User: Which surface of the target does this nanobody cover?

The target is the archaeal UPF0179 protein DRN89_00065, possibly just one domain of it: MSEKKITTFVGEAQAIEGLTFVFVGKTTECDECKLKPVCIDNLEKGRVYRVVSVKDKVHSCPIHKDHVRLVEVEIAPIDVLIDPNLAYEGAIITFTPLLCHEERCKYYRYCHPPGLNPGEKCRIIKVKKKVQCPIDGVLMKATVIPQL

The starting nanobody is: QVQLQESGGGLVQAGGSLTLSCAVSGLTSYIDDYGWFRQAPGKEREFVAAIRVGGGDTYYTDSVKGRFTISRDNAKNTVFLQMNSLKPEDTAVYYCAAEIAAFGPPPDEADDFSYWGQGTQVTVSS

Computed backbone of the complex, before any changes:
Amino acid sequence: MSEKKITTFVGEAQAIEGLTFVFVGKTTECDECKLKPVCIDNLEKGRVYRVVSVKDKVHSCPIHKDHVRLVEVEIAPIDVLIDPNLAYEGAIITFTPLLCHEERCKYYRYCHPPGLNPGEKCRIIKVKKKVQCPIDGVLMKATVIPQL
Amino acid sequence: QVQLQESGGGLVQAGGSLTLSCAVSGLTSYIDDYGWFRQAPGKEREFVAAIRVGGGDTYYTDSVKGRFTISRDNAKNTVFLQMNSLKPEDTAVYYCAAEIAAFGPPPDEADDFSYWGQGTQVTVSS
């Protein structure tokens, strides 16, 4: 299953097929930029994107000192911990992690992943392995794609 | 399904060199983490090297740093392990592994990889 491709501009350092990034949004200089609809408005702040193709077209940008390059991106896969009873490849689930505050846990980022908020839907593309959470018992590490 | 096939193993004298290849085929969307692991008789499978496409990051276990190089040919969908200055301790079955590259650190443990080749024997004689 392929994800929807989005055309956008990125800095030259990010214009690499396979590279992933978190979209952090705009600066005030972007408000007057003629590229805003293709560079900023087509992406969602806080989402993780993956570069899938790099194009030849470039444009000047006050934020990127040299220029920005036209690319295609898609929403990137992310690893999360989910209820093992929901862990079926291809399934669409609602992401409902236990929001514990133990930041020293080695699994913290899989319960608080970038790019996916609690209550959002995601598609499971790979079930990986069970992990033992000291608070919530056995959880399943899985790779998901947010469903917008 | 993703399929991995290793080649290039064999018998080599200590101090010699060998190049392992891993042909990757099948459905490969998002499969951008590749690794080499090895298993000597009576031992657990251990990490050797990994590469994440997109950014070109490579990682090695300490015992092979400076001697082994992992690389990938994007056009042929083939992963390589160049092994130089081989030692008898490098004798093992070498496995190619692959995984979906999710945002975050690349994997370096066998349990983090879902797709495996059948392995190729490397024997280093003194």
């Amino acid at each position: 299953m392929s994800e929807k491709k989005i055309t956008t501009f990125v800095g030259e350092a990010q214009a690499i097929e396979g590279l992933t990034f978190v979209f952090v949004g705009k600066t005030t200089e972007c408000d007057e930029c003629k590229l805003k609809p293709v560079c900023i408005d087509n992406l969602e702040k806080g989402r993780v994107y993956r570069v899938v193709s790099v194009k030849d077209k470039v444009h000047s940008c006050p934020i990127h000192k040299d220029h920005v390059r036209l690319v295609e991106v898609e929403i990137a896969p992310i690893d999360v911990l989910i209820d093992p009873n929901l862990a079926y490849e291809g399934a669409i689930i609602t992401f409902t992690p236990l929001l514990c505050h133990e930041e020293r846990c080695k699994y913290y980022r899989y319960c608080h992943p970038p790019g996916l908020n609690p209550g959002e839907k995601c598609r499971i593309i790979k079930v990986k392995k069970k992990v033992q959470c000291p608070i919530d018992g056995v959880l399943m590490k899985a790779t998901v794609i947010p469903q917008l | 399904q993703v399929q991995l096939q290793e080649s290039g193993g064999g018998l080599v004298q200590a101090g010699g060199s060998l190049t392992l290849s891993c042909a990757v085929s099948g459905l490969t969307s998002y499969i951008d983490d590749y690794g080499w692991f090895r298993q000597a008789p009576g031992k657990e499978r251990e990490f050797v090297a990994a590469i994440r496409v997109g950014g070109g990051d490579t990682y090695y276990t300490d015992s092979v740093k400076g001697r082994f190089t992992i690389s990938r040919d994007n056009a042929k969908n083939t992963v390589f392990l160049q092994m130089n200055s081989l030692k008898p301790e490098d004798t093992a079955v070498y496995y190619c592994a692959a995984e979906i590259a999710a945002f975050g650190p690349p994997p370096d443990e066998a349990d983090d990889f879902s797709y495996w080749g059948q392995g190729t024997q490397v024997t280093v004689s003194s």

Advisor: It covers mostly strands and loops. The nanobody's CDR1 lies near the target's R50 and E74, while CDR3 stretches from a hydrophobic patch around the target's V22 and V48, across P77, to K126, K128 and K129. Numbering is sequential along each chain, with no antibody scheme. All structures and binding effects here are computed, and only experiments could confirm them.

User: What does a round with D32N+A102N in the nanobody do?

Advisor: The pair is predicted to bind more tightly and becomes the current lead. In CDR1, N32 gives up aspartate's salt bridge to the target's R50, while the nanobody's S29 and I31 gain backbone hydrogen bonds to that arginine. In CDR3, A102 rests against the target's I78 and D79, whereas N102 only grazes D79. The new bonds may outweigh the losses, but neither replacement can be credited alone.

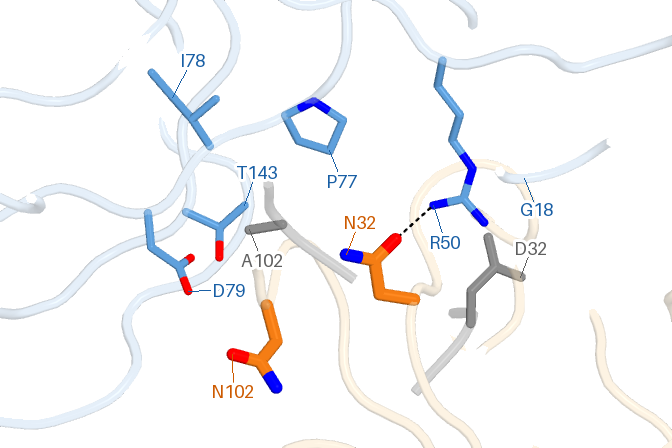
D32N+A102N is shown near the target's R50, I78 and D79, with old side chains gray, new ones orange and target residues blue. Each close-up shows one of several predicted models, with close polar atoms joined by dashes; only those that persist from model to model count as bonds in the text.

User: What about Y30G+A101S?

Advisor: The modelled interaction gets much weaker, with no dependable placement of the nanobody. In the lead, Y30 hydrogen-bonds to the target's E3 and lies against P77, I125 and I145, while the nanobody's A101 meets target P77 and I78. Either replacement could be responsible.

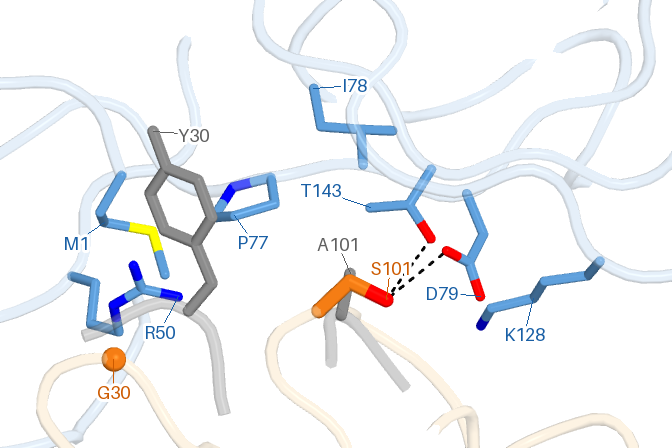
Y30G+A101S is shown with the target's R50, P77 and I78.

User: And L27I+S114E?

Advisor: Predicted binding is far weaker, and the complex is too uncertain to read new contacts. The lead's L27 just brushes the target's I125, and its S114 sits against target K126. Glutamate beside lysine sounds attractive, so these contacts offer no clear explanation.

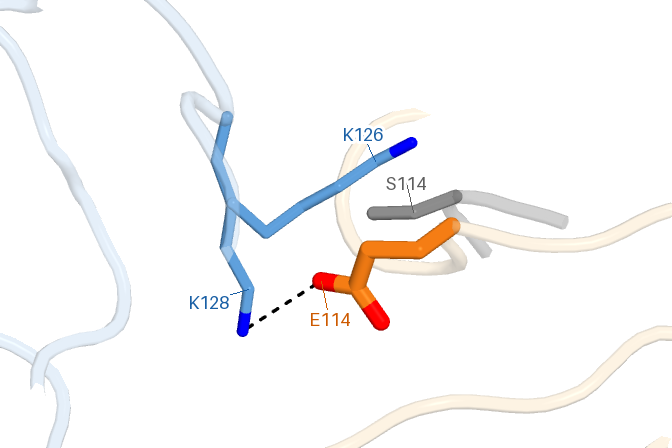
S114E appears beside the target's K126 and K128.

User: What does A101S do alone?

Advisor: It is predicted to bind much more weakly, again without a reliable pose. Alanine's methyl group fits against the target's P77 and I78, where a hydroxyl may shed water without finding a partner. This replacement could by itself account for the loss with Y30G+A101S.

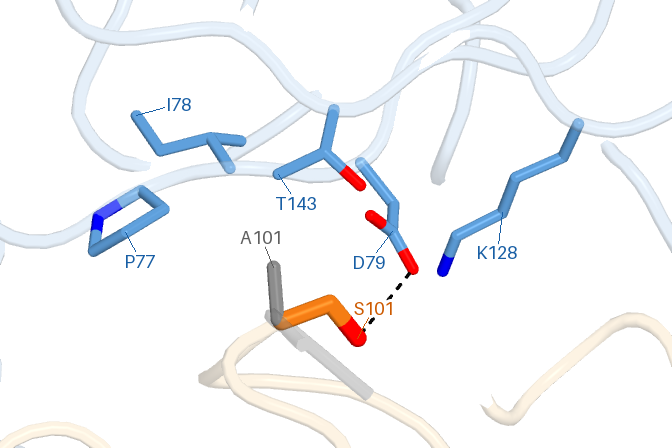
A101S is drawn near the target's P77, I78 and D79.

User: How does S29E+Y115R fare?

Advisor: The modelled interaction weakens sharply, leaving the arrangement unresolved. The lead's S29 hydrogen-bonds to the target's R50 and E74, and its Y115, in CDR3, leans on target K126. Both replacements could bring like charges together, glutamate near E74 and arginine near K126.

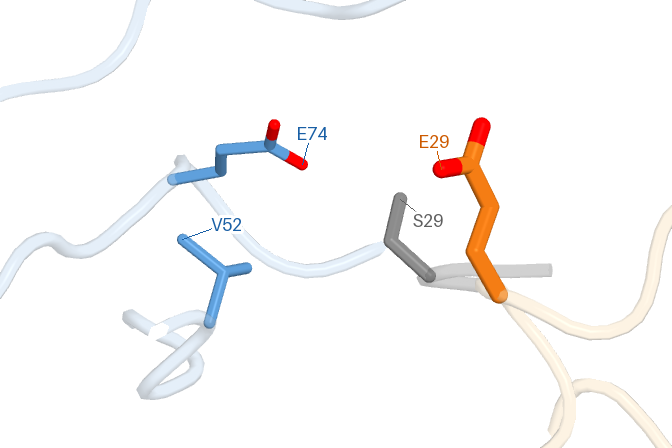
S29E is shown with the target's V52 and E74.

User: What happens with Y30G+N102A?

Advisor: The modelled interaction gets stronger, making this the current lead, with N32 retained and alanine restored at 102. The pose shifts. G30 loses tyrosine's contacts but forms a backbone hydrogen bond to the target's R50. The nanobody's I100 also bonds to R50, while its S29 and I31 lose their backbone bonds there. A102 trades asparagine's faint contact with target D79 for a seat against T20 and a backbone-to-backbone bond with P77. Smaller side chains may let both loops settle closer, though their contributions cannot be separated.

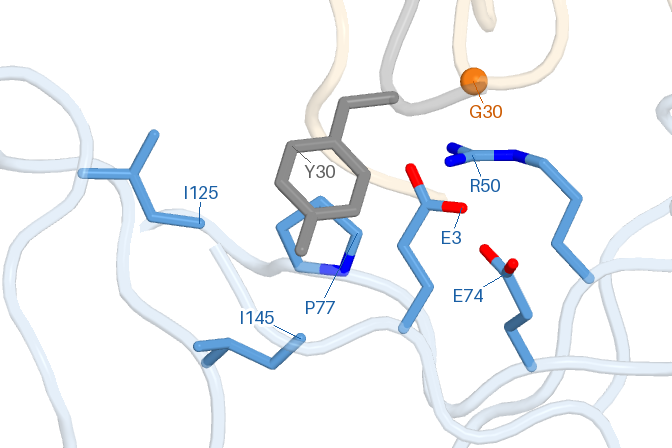
Y30G is shown among the target's E3, R50, E74 and P77.

User: What about G30E+I100L?

Advisor: This variant is predicted to bind more weakly, so the lead stays. Both positions keep their backbone bonds to the target's R50, but E30 brings a negative charge close to target E74. L100 also loses isoleucine's fit against the target's P77, I125 and T143. Repulsion and the altered branching could both matter.

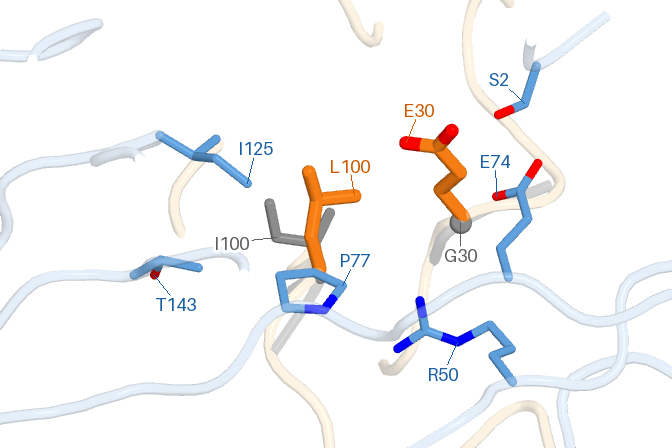
G30E+I100L appears with the target's R50, E74, P77 and I125.

User: And D108N?

Advisor: Predicted binding is essentially unchanged, and the replacement is not kept. Neither residue at this CDR3 position makes lasting contact with the target, which may be why removing the charge matters little.

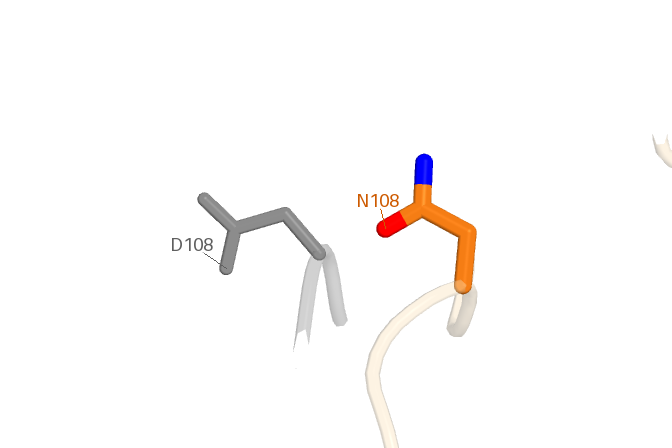
D108N is shown with the old binder laid onto the new pose and no target residue close enough to draw.

User: What does L27Q+S114G do?

Advisor: The modelled interaction stays about the same, and so does the lead. Q27 exchanges leucine's slight contact with the target's E3 for a hydrogen bond to the backbone of M1. G114 swaps serine's contact with target K126 for a backbone hydrogen bond. New bonds need not bring a net gain, since they also displace bonds to water.

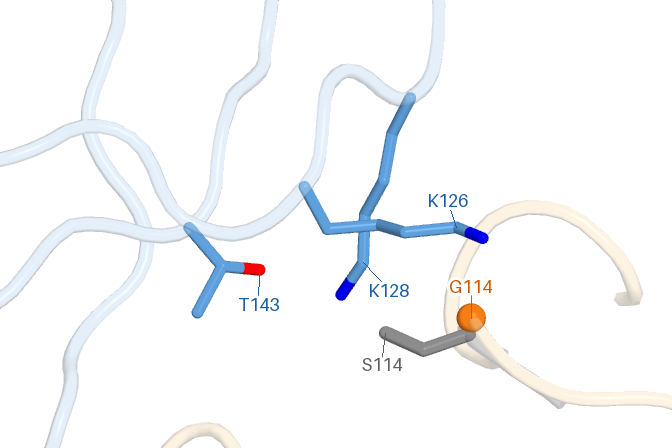
S114G is drawn near the target's K126 and K128.

User: How about F103I+S114M?

Advisor: It is predicted to bind far more weakly. The lead's F103 nestles among the target's T20, F21, V22, V48 and P114, whereas I103 only skims target R109. M114 touches target K128 as well as K126, and the nanobody's N32 loses its hydrogen bond to target R50. Removing the broad aromatic ring is a likely cause, though it is not isolated.

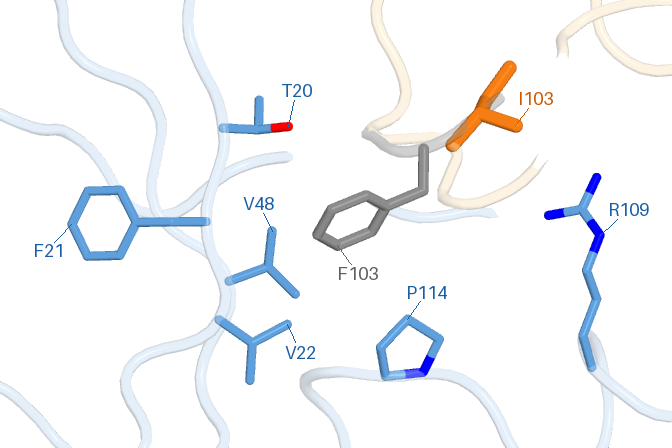
F103I is shown with the target's T20, F21, V22, V48 and P114.

User: And D111R+Y115F?

Advisor: The modelled interaction becomes much weaker, with no trustworthy pose. In the lead, CDR3's D111 lies against the target's K129 and Y115 against target K126. Arginine might repel K129, while phenylalanine removes a hydroxyl whose role is unclear.

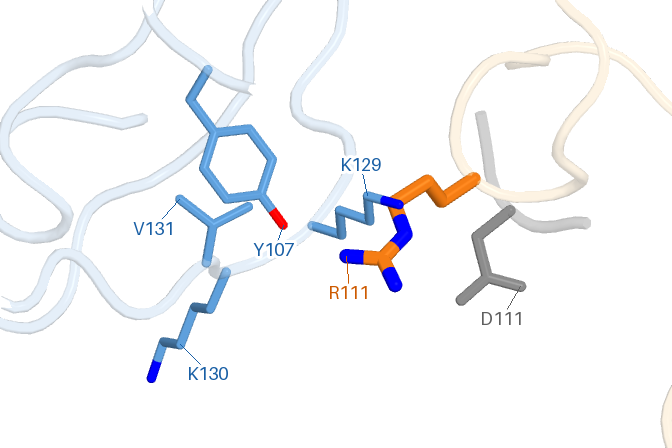
D111R is shown near the target's K129, with the variant laid onto the earlier design's pose.

User: What comes of E99L+A101W?

Advisor: Predicted binding weakens greatly, and the nanobody finds no convincing position. The lead's E99, in CDR3, forms a salt bridge with the target's K128 despite being near acidic D79. Leucine cannot keep that bridge, and tryptophan may be too bulky where A101 meets target I78.

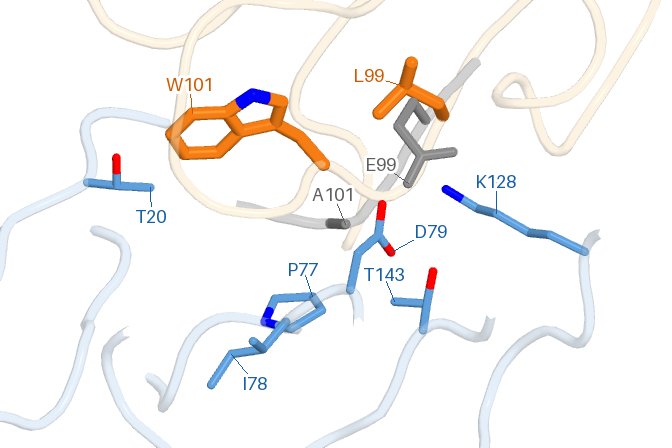
E99L+A101W appears among the target's I78, D79 and K128.

User: What about A102N+D108E?

Advisor: The pair is predicted to bind much more weakly. N102 only brushes the target's T20 and P77, losing alanine's backbone bond, and the nanobody's N32 lets go of target R50. E108, like aspartate, stays clear of the target, so suspicion falls on position 102. Asparagine there accompanies a predicted gain in the first round, suggesting that its effect depends on the pose and neighboring residues.

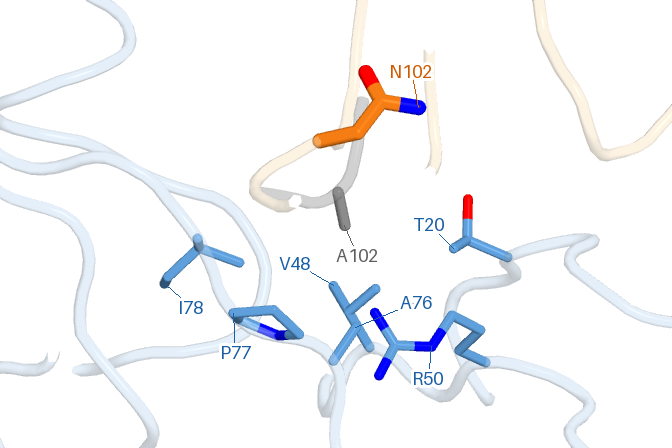
A102N is drawn with the target's T20 and P77.

User: And L27R+A102Q?

Advisor: The modelled interaction is far weaker, with the binding geometry left uncertain. The lead's L27 hardly reaches the target's E3, while A102 sits close against target T20 and P77. Glutamine may crowd that spot, although arginine could contribute too.

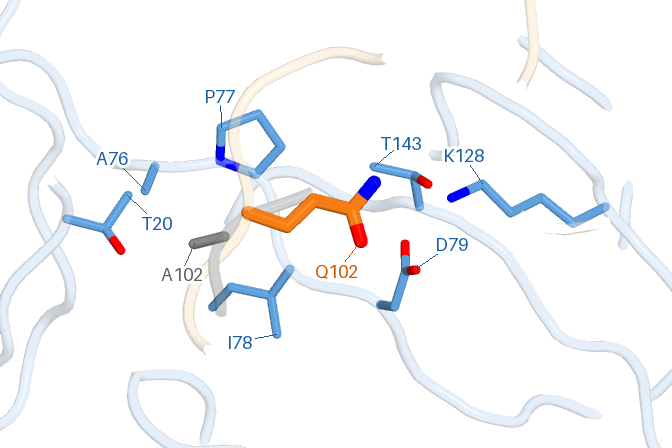
A102Q is shown near the target's T20, P77 and I78.

User: How does P105N+D111R do?

Advisor: It is predicted to bind far more weakly. In CDR3, P105 has no persistent target contact, and N105 merely grazes the target's Y110. R111 loses aspartate's contact with target K129. Charge reversal is a suspect in both rounds containing D111R, but removing proline may also loosen the loop.

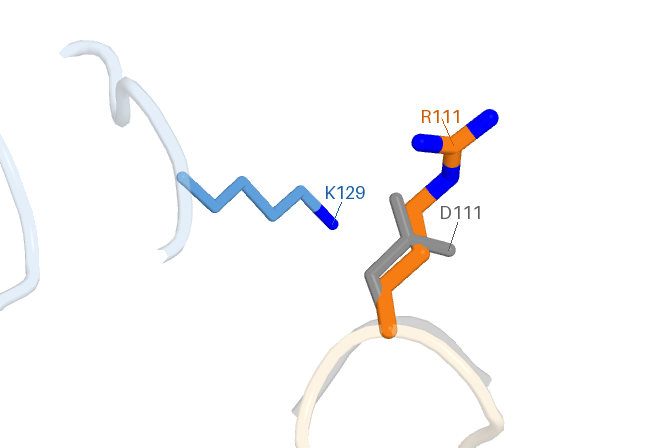
D111R appears beside the target's K129.

User: What about N32H+G54S?

Advisor: The modelled interaction gets much weaker. H32 only lightly touches the target's T20 and R50, losing asparagine's hydrogen bond to R50. In CDR2, both G54 and S54 skim the target around G18 and L19. Histidine's ring may fit poorly, or the CDR2 turn may need glycine's flexibility.

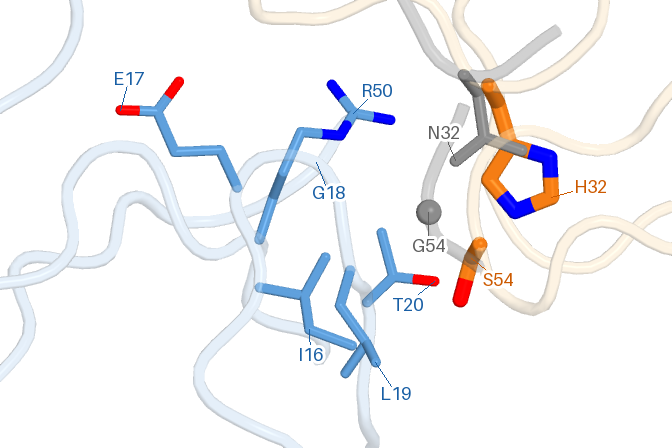
N32H+G54S is shown with the target's G18, L19, T20 and R50.

User: And S114Y?

Advisor: Predicted binding is weaker, so the lead is unchanged. Serine and tyrosine both lie against the target's K126. The contacts do not explain the loss, though the ring may be awkward to accommodate.

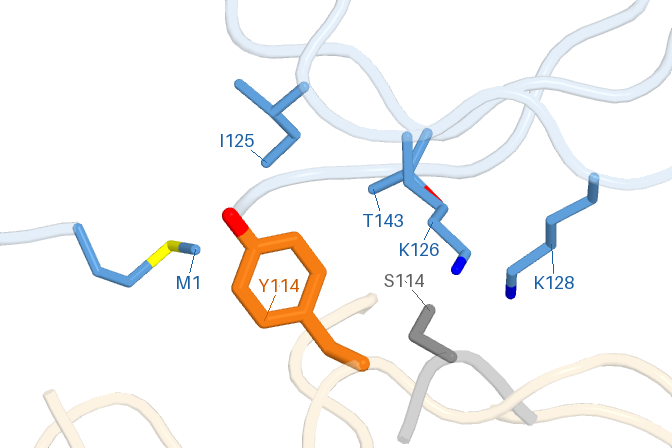
S114Y is drawn near the target's I125, K126 and K128.

User: What does I31P do?

Advisor: It is predicted to bind more tightly and becomes the current lead. I31 has no stable target contact, and P31 only grazes the target's R50. However, the nanobody's T28 gains a backbone-to-backbone bond with target E3, and its S29 gains hydrogen bonds to target R50 and E74. Proline restricts the backbone, so it plausibly holds CDR1 in a shape that presents these neighbors well.

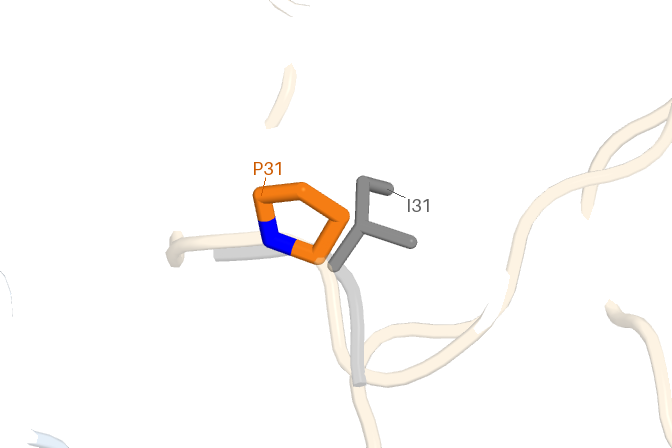
I31P is shown with no target residue close enough to draw.

User: Which design is best overall?

Advisor: The one carrying Y30G+I31P+D32N. It is predicted to bind far more tightly than the start, with a confidently modelled interface.

Its sequence is: QVQLQESGGGLVQAGGSLTLSCAVSGLTSGPNDYGWFRQAPGKEREFVAAIRVGGGDTYYTDSVKGRFTISRDNAKNTVFLQMNSLKPEDTAVYYCAAEIAAFGPPPDEADDFSYWGQGTQVTVSS

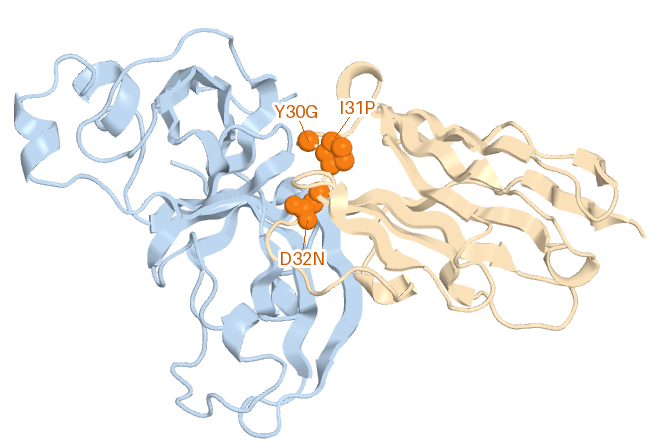
The whole final complex shows the target in pale blue, the binder in pale orange and side chains that differ from the start as orange spheres.

User: What does this target want from a binder?

Advisor: The predictions favor a compact CDR1 that offers hydrogen bonds to the target's R50 and E74: serine at 29, glycine at 30 and asparagine at 32, with proline at 31 apparently shaping the loop.

In CDR3, they favor isoleucine at 100 against the target's P77 and I125, small alanines at 101 and 102 along target P77 and I78, and aromatic F103 in the patch around target V22 and V48. The nanobody's acidic E99 and D111 pair with the target's K128 and K129, while its small S114 and aromatic Y115 rest against target K126.

The clearest things to avoid, each tested alone, are serine at nanobody position 101 and tyrosine at 114. Paired replacements also argue, less conclusively, against acids near the target's E74, positive charges facing its lysines, larger side chains at nanobody positions 101 and 102, and losing the ring at 103.